Interviewer: What is the target?

Designer: An OmpA-like transmembrane region from Saccharophagus degradans.

Interviewer: And the site?

Designer: A patch of beta strands and adjoining loops, mixing hydrophobic, small polar and acidic side chains. All structures and outcomes here are computed, with nothing measured experimentally.

Interviewer: The target sequence is MRKLLTLPFALTLAISAAYYSSSAYAESYLTGSVGSATTTGFAEDSTTLNFGAGARFGDFFALEVSYLDTGEFTASETYNDGQLDNSLKFTGLNVSLIGHLPLSDDLELYGKVGQYFWRADINSYAHADNSSASLRLNDADLTYGGGVLMHLSKQLALKAEYQIIDFAADNDGAFGSTDIASVGFIFKL

The starting minibinder is ELKFSKREKKILKEAEKLMKKYFKKNGLPDSEFKEYFEYFKEEFSKNPLEAIFDLLYRYAKKNL

A model of the two together, with the target as the first chain:
Amino acid sequence: MRKLLTLPFALTLAISAAYYSSSAYAESYLTGSVGSATTTGFAEDSTTLNFGAGARFGDFFALEVSYLDTGEFTASETYNDGQLDNSLKFTGLNVSLIGHLPLSDDLELYGKVGQYFWRADINSYAHADNSSASLRLNDADLTYGGGVLMHLSKQLALKAEYQIIDFAADNDGAFGSTDIASVGFIFKL
Amino acid sequence: ELKFSKREKKILKEAEKLMKKYFKKNGLPDSEFKEYFEYFKEEFSKNPLEAIFDLLYRYAKKNL
């Protein structure tokens, strides 16, 4: 089984980078969120998890690296000889540039644009045979979105975000796009 | 004749690897592989995800 990046390794690198950055010229932070995603070709939503770290430079800009797991998008089909479960899952690193618009001391709007470096796991499971097959590929695509940030204290803020992963940026029609609505936190270091 | 994007070509390479593995595992001749892969490419051009899942289904069932 081949793994390009694992969650513990990527998270360790992100936390280390944030720690060193906070001692220089920027406010470093950790972030996590849970969300719901839809994607082209699947009717059922998936649960997403996102964890990462970033550095905020002054009032208006941040750079963020996170590990985004879209969860499995699933569909079941019935054939002559049993049920077949098809699934699609994306995991990888999202590198984002974030622009903030502070509306008050407690409330900010923000927009983000980034690049998602992902692995797709495409899987089919045949129930009658208790057997599966998979196809895997890696690539990178544009992400963009925005949200609202509410500061609860000097260290903690809540966020609500809507993000689009544009898998068809080069007119590559196989995966379409994925929309993610999420809620989460920012913890300032 | 058939034109594929950069990403579609990457997917086709992975599908080709899977199909070759299936043919080798089941002792199927290389002459039949070329025919089956060309058919797969035609179906892939029409509906990429459906073609991929059909290929995966066939491999999961270990049937032709």
């Amino acid at each position: 089984m081949r793994k390009l990046l694992t969650l513990p390794f990527a998270l360790t690198l992100a936390i280390s980078a944030a720690y060193y950055s906070s001692s220089a010229y920027a406010e470093s932070y950790l972030t996590g969120s849970v969300g719901s995603a839809t994607t082209t070709g699947f009717a059922e939503d998936s649960t997403t998890l996102n964890f990462g770290a970033g550095a905020r430079f002054g009032d208006f800009f941040a750079l963020e690296v996170s590990y985004l797991d879209t969860g499995e998008f699933t569909a079941s089909e019935t054939y002559n000889d049993g049920q077949l479960d098809n699934s699609l899952k994306f995991t990888g690193l999202n590198v984002s540039l974030i622009g903030h618009l502070p509306l008050s001391d407690d409330l900010e709007l923000y927009g983000k644009v980034g690049q998602y470096f992902w692995r797709a796991d495409i899987n089919s499971y045949a129930h009658a045979d208790n057997s599966s097959a998979s196809l895997r590929l890696n690539d990178a695509d544009l992400t963009y979105g925005g949200g609202v940030l509410m500061h609860l204290s000097k260290q903690l803020a809540l966020k609500a975000e809507y993000q689009i992963i544009d898998f068809a940026a080069d007119n590559d029609g196989a995966f379409g796009s994925t929309d993610i609505a999420s809620v989460g936190f920012i913890f300032k270091l | 004749e058939l034109k594929f994007s950069k990403r579609e070509k990457k997917i086709l390479k992975e599908a080709e690897k899977l199909m070759k593995k299936y043919f080798k595992k089941n002792g199927l001749p290389d002459s039949e592989f070329k025919e089956y892969f060309e058919y797969f490419k035609e179906e892939f051009s029409k509906n990429p995800l459906e073609a991929i899942f059909d290929l995966l289904y066939r491999y999961a069932k270990k049937n032709l």

Each trial is compared with the incumbent, the best design so far. True or false: Glu8→Asp, Phe53→Leu and Leu56→Ile together strengthen binding.

Designer: False; predicted binding gets far weaker. In helix 1, Asp8 sits near the like-charged target Asp172. In helix 3, Leu53 keeps target Asn86 but loses Phe42, Ser87 and Ile122, while Ile56 trades target Asn123 and Ser134 for Leu135. No single mutation can be blamed.

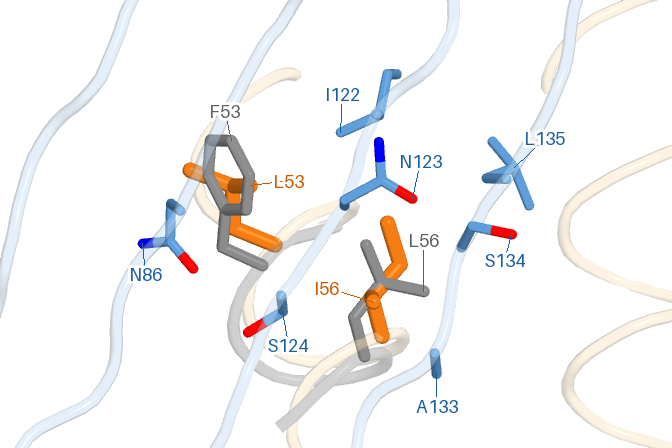
Leu56→Ile and Phe53→Leu near target Asn86, Ile122 and Leu135, with old side chains gray, new ones orange and target residues blue. These views use one predicted model apiece and draw its polar contacts as dashes; a bond that most other predictions lack is treated as absent in the text.

Interviewer: True or false: the Lys61→Tyr variant binds less tightly than the incumbent.

Designer: False; predicted binding is roughly equal. This helix 3 lysine forms salt bridges with target Asp81 and Asp129. Tyrosine instead lies against them, Leu84 and Ala126, so packing may compensate for the lost charge.

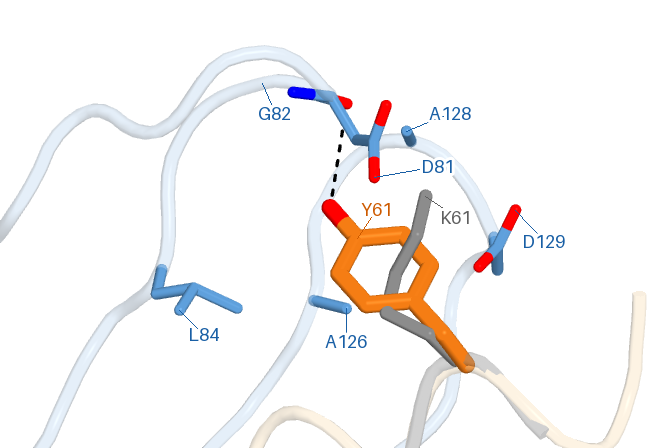
Lys61→Tyr with target Asp81, Leu84, Ala126 and Asp129.

Interviewer: Does Leu56→Thr strengthen or weaken the complex?

Designer: Weakens it, in the prediction. Leucine spans the target's Ile122 to Ser124, plus Ala133 and Ser134. Threonine hydrogen-bonds to Ser124 but loses Ile122 and Asn123, and is probably too small for this space.

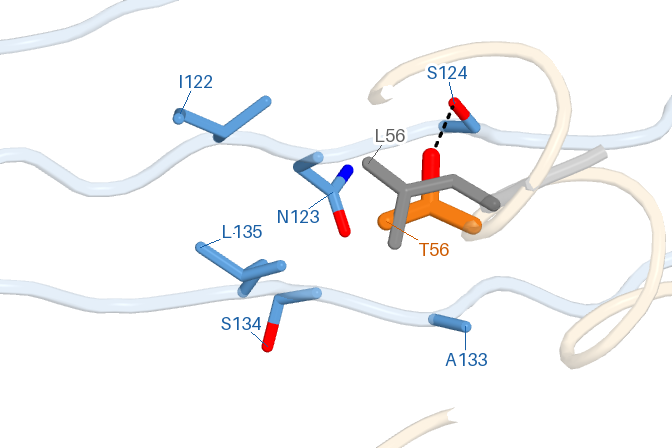
Leu56→Thr with target Ile122, Ser124 and Ala133.

Interviewer: True or false: Phe53→Met strengthens binding.

Designer: False; modelled binding gets weaker. Methionine retains target Phe42, Asn86 and Ile122 but loses Ser87. A flexible chain seems a poor substitute for a broad, flat ring.

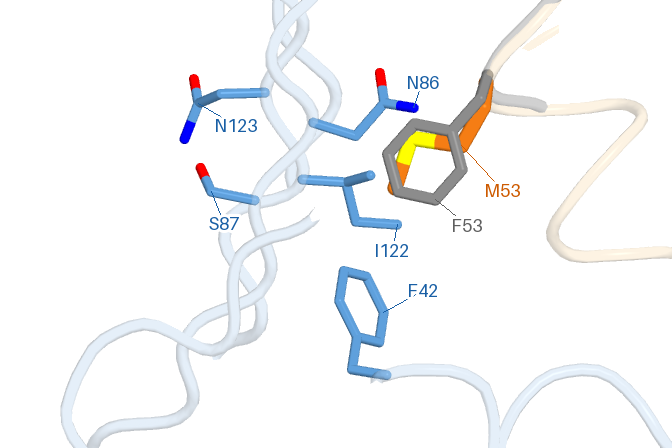
Phe53→Met with target Phe42, Asn86 and Ile122.

Interviewer: True or false: Arg7→Asn makes the binder hold less tightly.

Designer: True, far less tightly by prediction. From helix 1, arginine rests on target Trp118, forms salt bridges with Asp139 and Asp141, and hydrogen-bonds to Phe167's backbone. Asparagine only grazes the site, apparently lacking the necessary reach and charge.

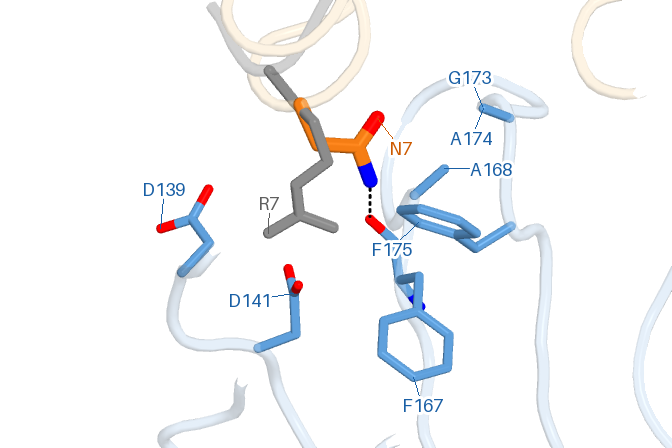
Arg7→Asn with target Asp139, Asp141 and Phe167.

Interviewer: Does Pro48→Leu strengthen or weaken the complex?

Designer: It is predicted to weaken it. Both residues touch target Ala174 from helix 3, so the local contact explains little. Elsewhere, binder Arg7 leaves target Trp118; proline's rigidity may help position the binder.

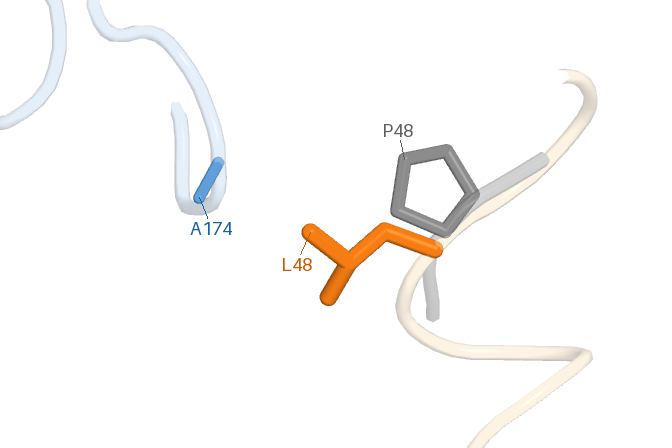
Pro48→Leu beside target Ala174.

Interviewer: True or false: combining Glu14→Gly, Pro48→Leu and Tyr57→Trp strengthens binding.

Designer: False; the prediction is far worse, and the binder cannot be placed reliably. In the incumbent, Glu14 in helix 1 touches target Leu135, while Tyr57 in helix 3 meets target Tyr79 and Leu84 and hydrogen-bonds to Asp81. Glycine can destabilize helices, and Leu48 already fares poorly alone, but the cause remains unresolved.

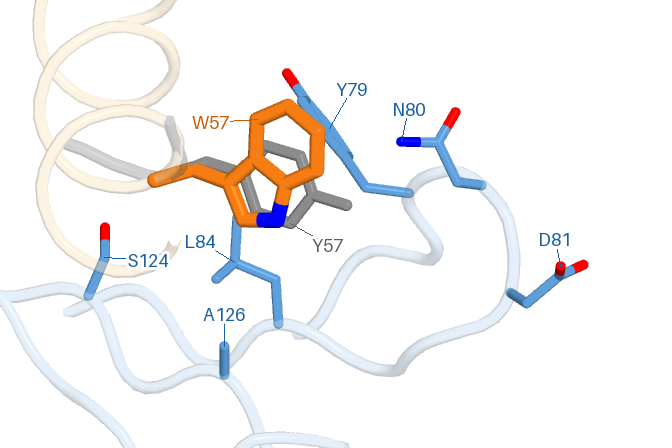
Tyr57→Trp with target Tyr79, Asp81 and Leu84.

Interviewer: True or false: the Leu56→His variant binds less tightly.

Designer: False; computed binding is about equal, so the incumbent stays. Like threonine, histidine loses target Ile122 and Asn123 and hydrogen-bonds to Ser124. It also keeps packing against Ser124, suggesting that sufficient bulk makes polarity tolerable here.

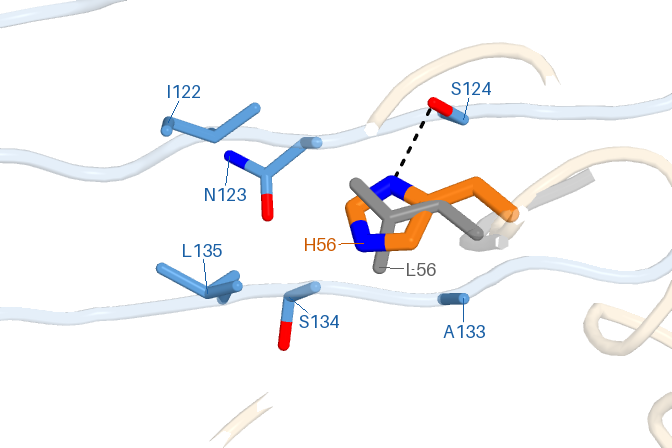
Leu56→His with target Ile122, Ser124 and Ala133.

Interviewer: Does Leu18→Ile strengthen or weaken the complex?

Designer: Strengthens it, by prediction, and this becomes the incumbent. Leucine in helix 1 merely brushes target Ser134, whereas isoleucine packs against target Leu135, as binder Leu56 now does too. Better hydrophobic cover of Leu135 may explain the gain.

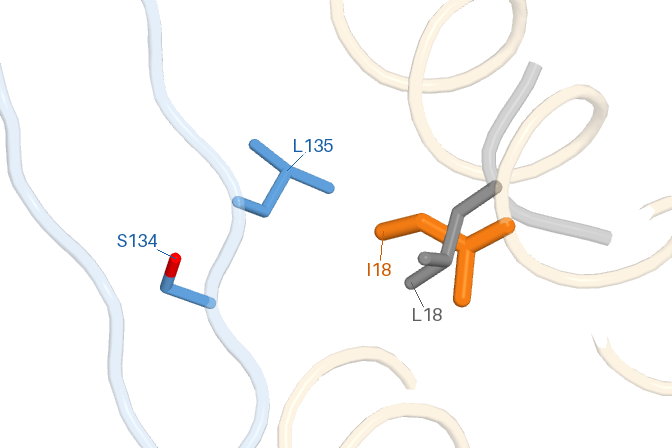
Leu18→Ile with target Ser134 and Leu135.

Interviewer: True or false: Phe53→Arg strengthens binding.

Designer: False; predicted binding gets much weaker. Arginine gains a salt bridge to target Glu77 and a hydrogen bond to target Gly41's backbone, but abandons Ser87 and Ile122. These polar bonds apparently cannot replace the ring's packing.

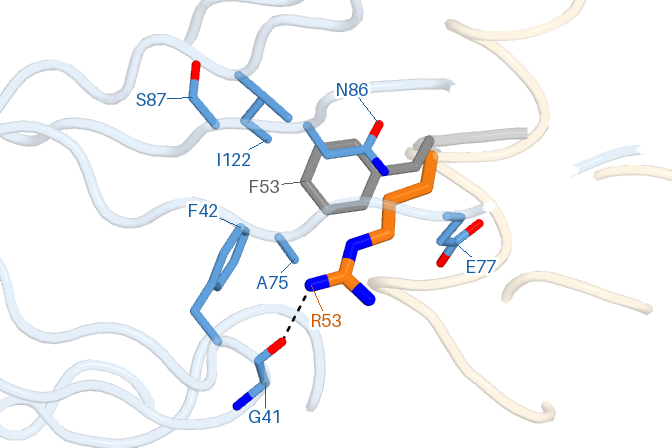
Phe53→Arg with target Gly41, Phe42, Glu77 and Ile122.

Interviewer: True or false: the Lys61→Leu variant binds less tightly.

Designer: False; it is predicted to bind more tightly and becomes the incumbent. It exchanges the salt bridge to target Asp81 for packing on Ser124, Ala126 and Ser131 through Ala133. Compact leucine may suit these small residues better than lysine or tyrosine. Binder Ile11 and Ile52 also reach target Leu135, though Ile18 and Leu56 leave it.

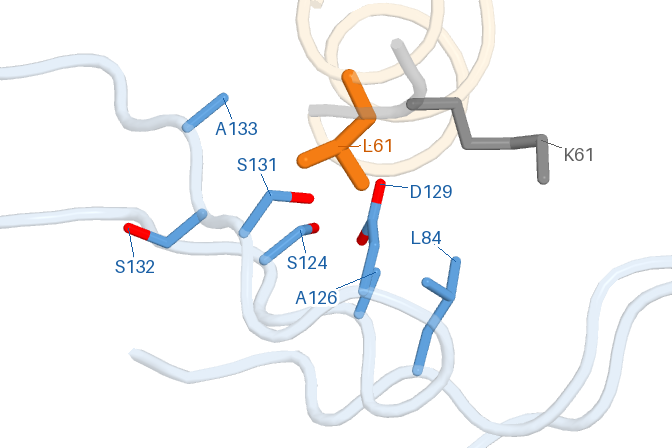
Lys61→Leu with target Ser124, Ala126, Ser131 and Ala133.

Interviewer: Do Glu50→Gln, Ala60→Gly and Leu64→Gln together strengthen or weaken the complex?

Designer: They strengthen the modelled complex, and all are carried forward. In helix 3, Glu50 has no steady partner, but neutral Gln50 hydrogen-bonds to target Glu77. Position 60 in that helix and position 64 in the tail only skim the target, before and after. Binder Leu49 shifts from target Phe175 to Phe42 and Ile122. Removing charge near Glu77 could help, but no mutation earns individual credit.

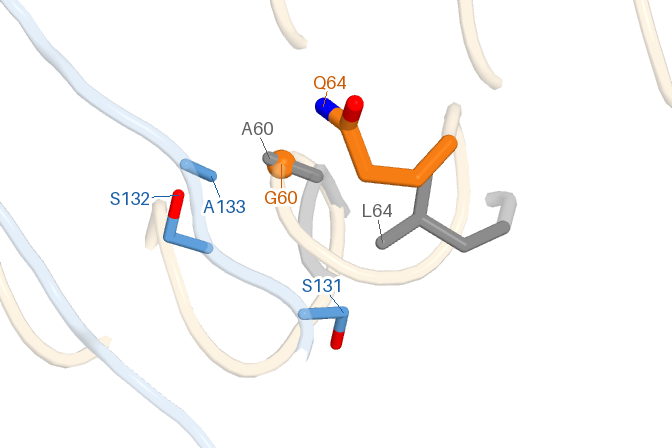
Leu64→Gln and Ala60→Gly with target Ser131, Ser132 and Ala133.

Interviewer: True or false: Ser5→Gly, Arg7→Leu and Glu8→Asn together strengthen binding.

Designer: False; computed binding is far weaker. Loop residue Ser5 and helical Glu8 originally rest on target Asp172, and all the replacements hydrogen-bond to it. Leu7 touches target Trp118 and Phe175 but forfeits the salt bridges to Asp139 and Asp141. Given the Arg7→Asn result, losing arginine is the likeliest cause.

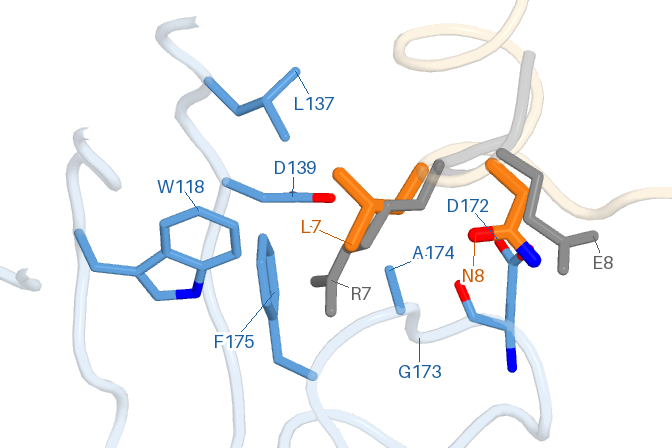
Arg7→Leu and Glu8→Asn with target Trp118, Asp139 and Asp172.

Interviewer: True or false: the Ala15→Phe variant binds less tightly.

Designer: True, much less tightly in the prediction. Alanine in helix 1 hardly reaches target Leu135. Phenylalanine packs against it, but binder Ile11 and Ile18 lose their hold there, suggesting the ring crowds out its neighbours.

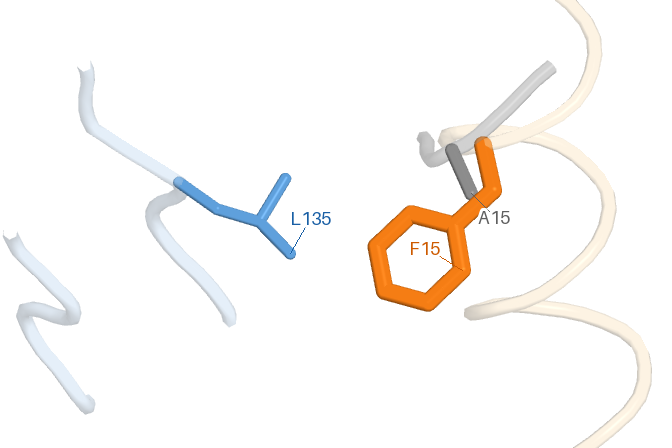
Ala15→Phe beside target Leu135.

Interviewer: Does Asp54→Glu strengthen or weaken the complex?

Designer: Neither, by prediction, so Asp54 stays. This helix 3 aspartate hydrogen-bonds to target Tyr79 but sits near negatively charged Glu77. Glutamate loses the bond and the repulsion, which may cancel out. Binder Gln50's bond to Glu77 also disappears, so it seems dispensable.

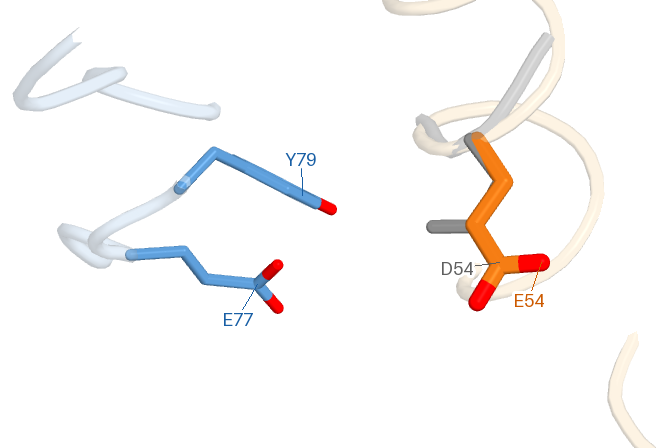
Asp54→Glu with target Glu77 and Tyr79.

Interviewer: True or false: Glu8→Ile, Asp54→Gln and Leu61→Phe together strengthen binding.

Designer: False; predicted binding falls sharply. Ile8 still touches target Asp172, Gln54 keeps the bond to target Tyr79, and Phe61 adds target Ser124 and Ala126 to leucine's contacts. Elsewhere, binder Ile11 loses target Leu135 and binder Leu49 loses target Ile122. The ring may displace the binder, but these contacts identify no culprit.

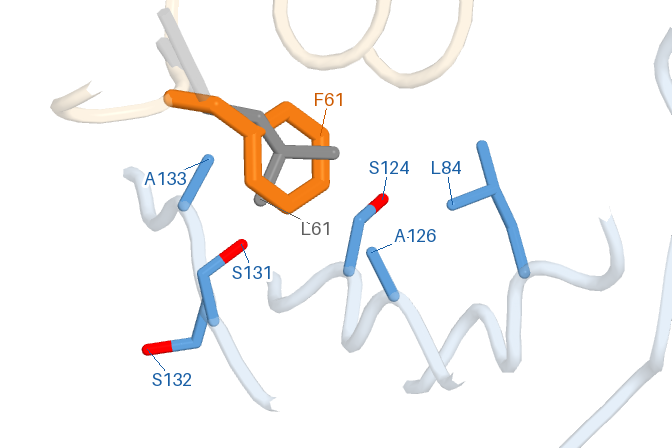
Leu61→Phe with target Leu84, Ser124, Ala126 and Ala133.

Interviewer: True or false: Glu8→Asn alone makes the binder hold less tightly.

Designer: False; modelled binding is roughly equal, and the incumbent stays. Asparagine replaces packing on target Asp172 with hydrogen bonds to its side chain and backbone, perhaps offset by the cost of shedding water. This mutation alone therefore seems unlikely to explain the earlier drop with Gly5 and Leu7.

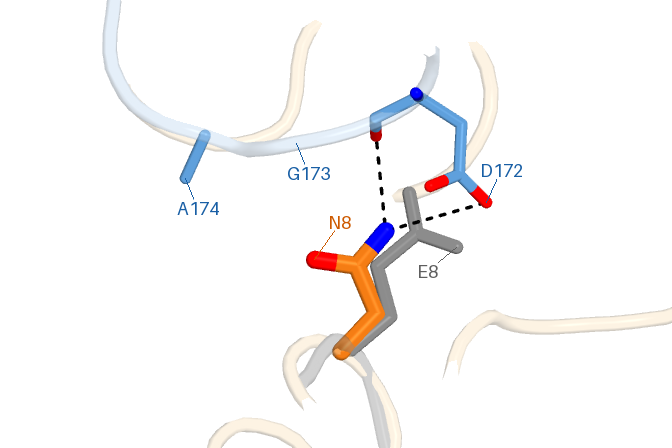
Glu8→Asn with target Asp172, Gly173 and Ala174.

Interviewer: Which design is best overall?

Designer: The one carrying Leu18→Ile, Glu50→Gln, Ala60→Gly, Lys61→Leu and Leu64→Gln. It is predicted to bind far better than the start, with a confidently modelled interface.

Its sequence is ELKFSKREKKILKEAEKIMKKYFKKNGLPDSEFKEYFEYFKEEFSKNPLQAIFDLLYRYGLKNQ

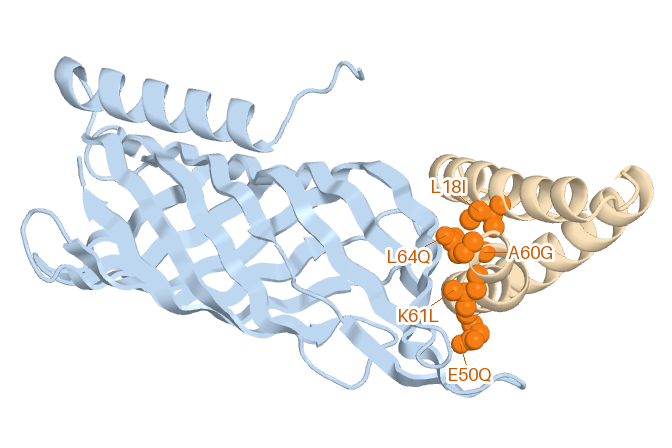
The final complex, with the target pale blue, the binder pale orange and side chains that differ from the start as orange spheres.

Interviewer: What does this target want from a binder?

Designer: In helix 1, the predictions favor long, positive Arg7 against target Asp139 and Asp141, with Lys10 alongside. They favor Ile11 and Ile18 around target Leu135, with small Ala15 leaving them room.

In helix 3, they favor proline at 48, aromatic Phe53 against target Phe42 and Ile122, a side chain as substantial as leucine or histidine at 56, and compact, hydrophobic Leu61. Leu49, Ile52 and Tyr57 add packing, though their individual worth is untested. Positions 8 and 54 tolerate the conservative polar swaps tried alone.

The predictions argue against removing Arg7, replacing the ring at 53, shrinking 56 or crowding 15. A new hydrogen bond or salt bridge is not expected to repay the loss of well-fitted packing.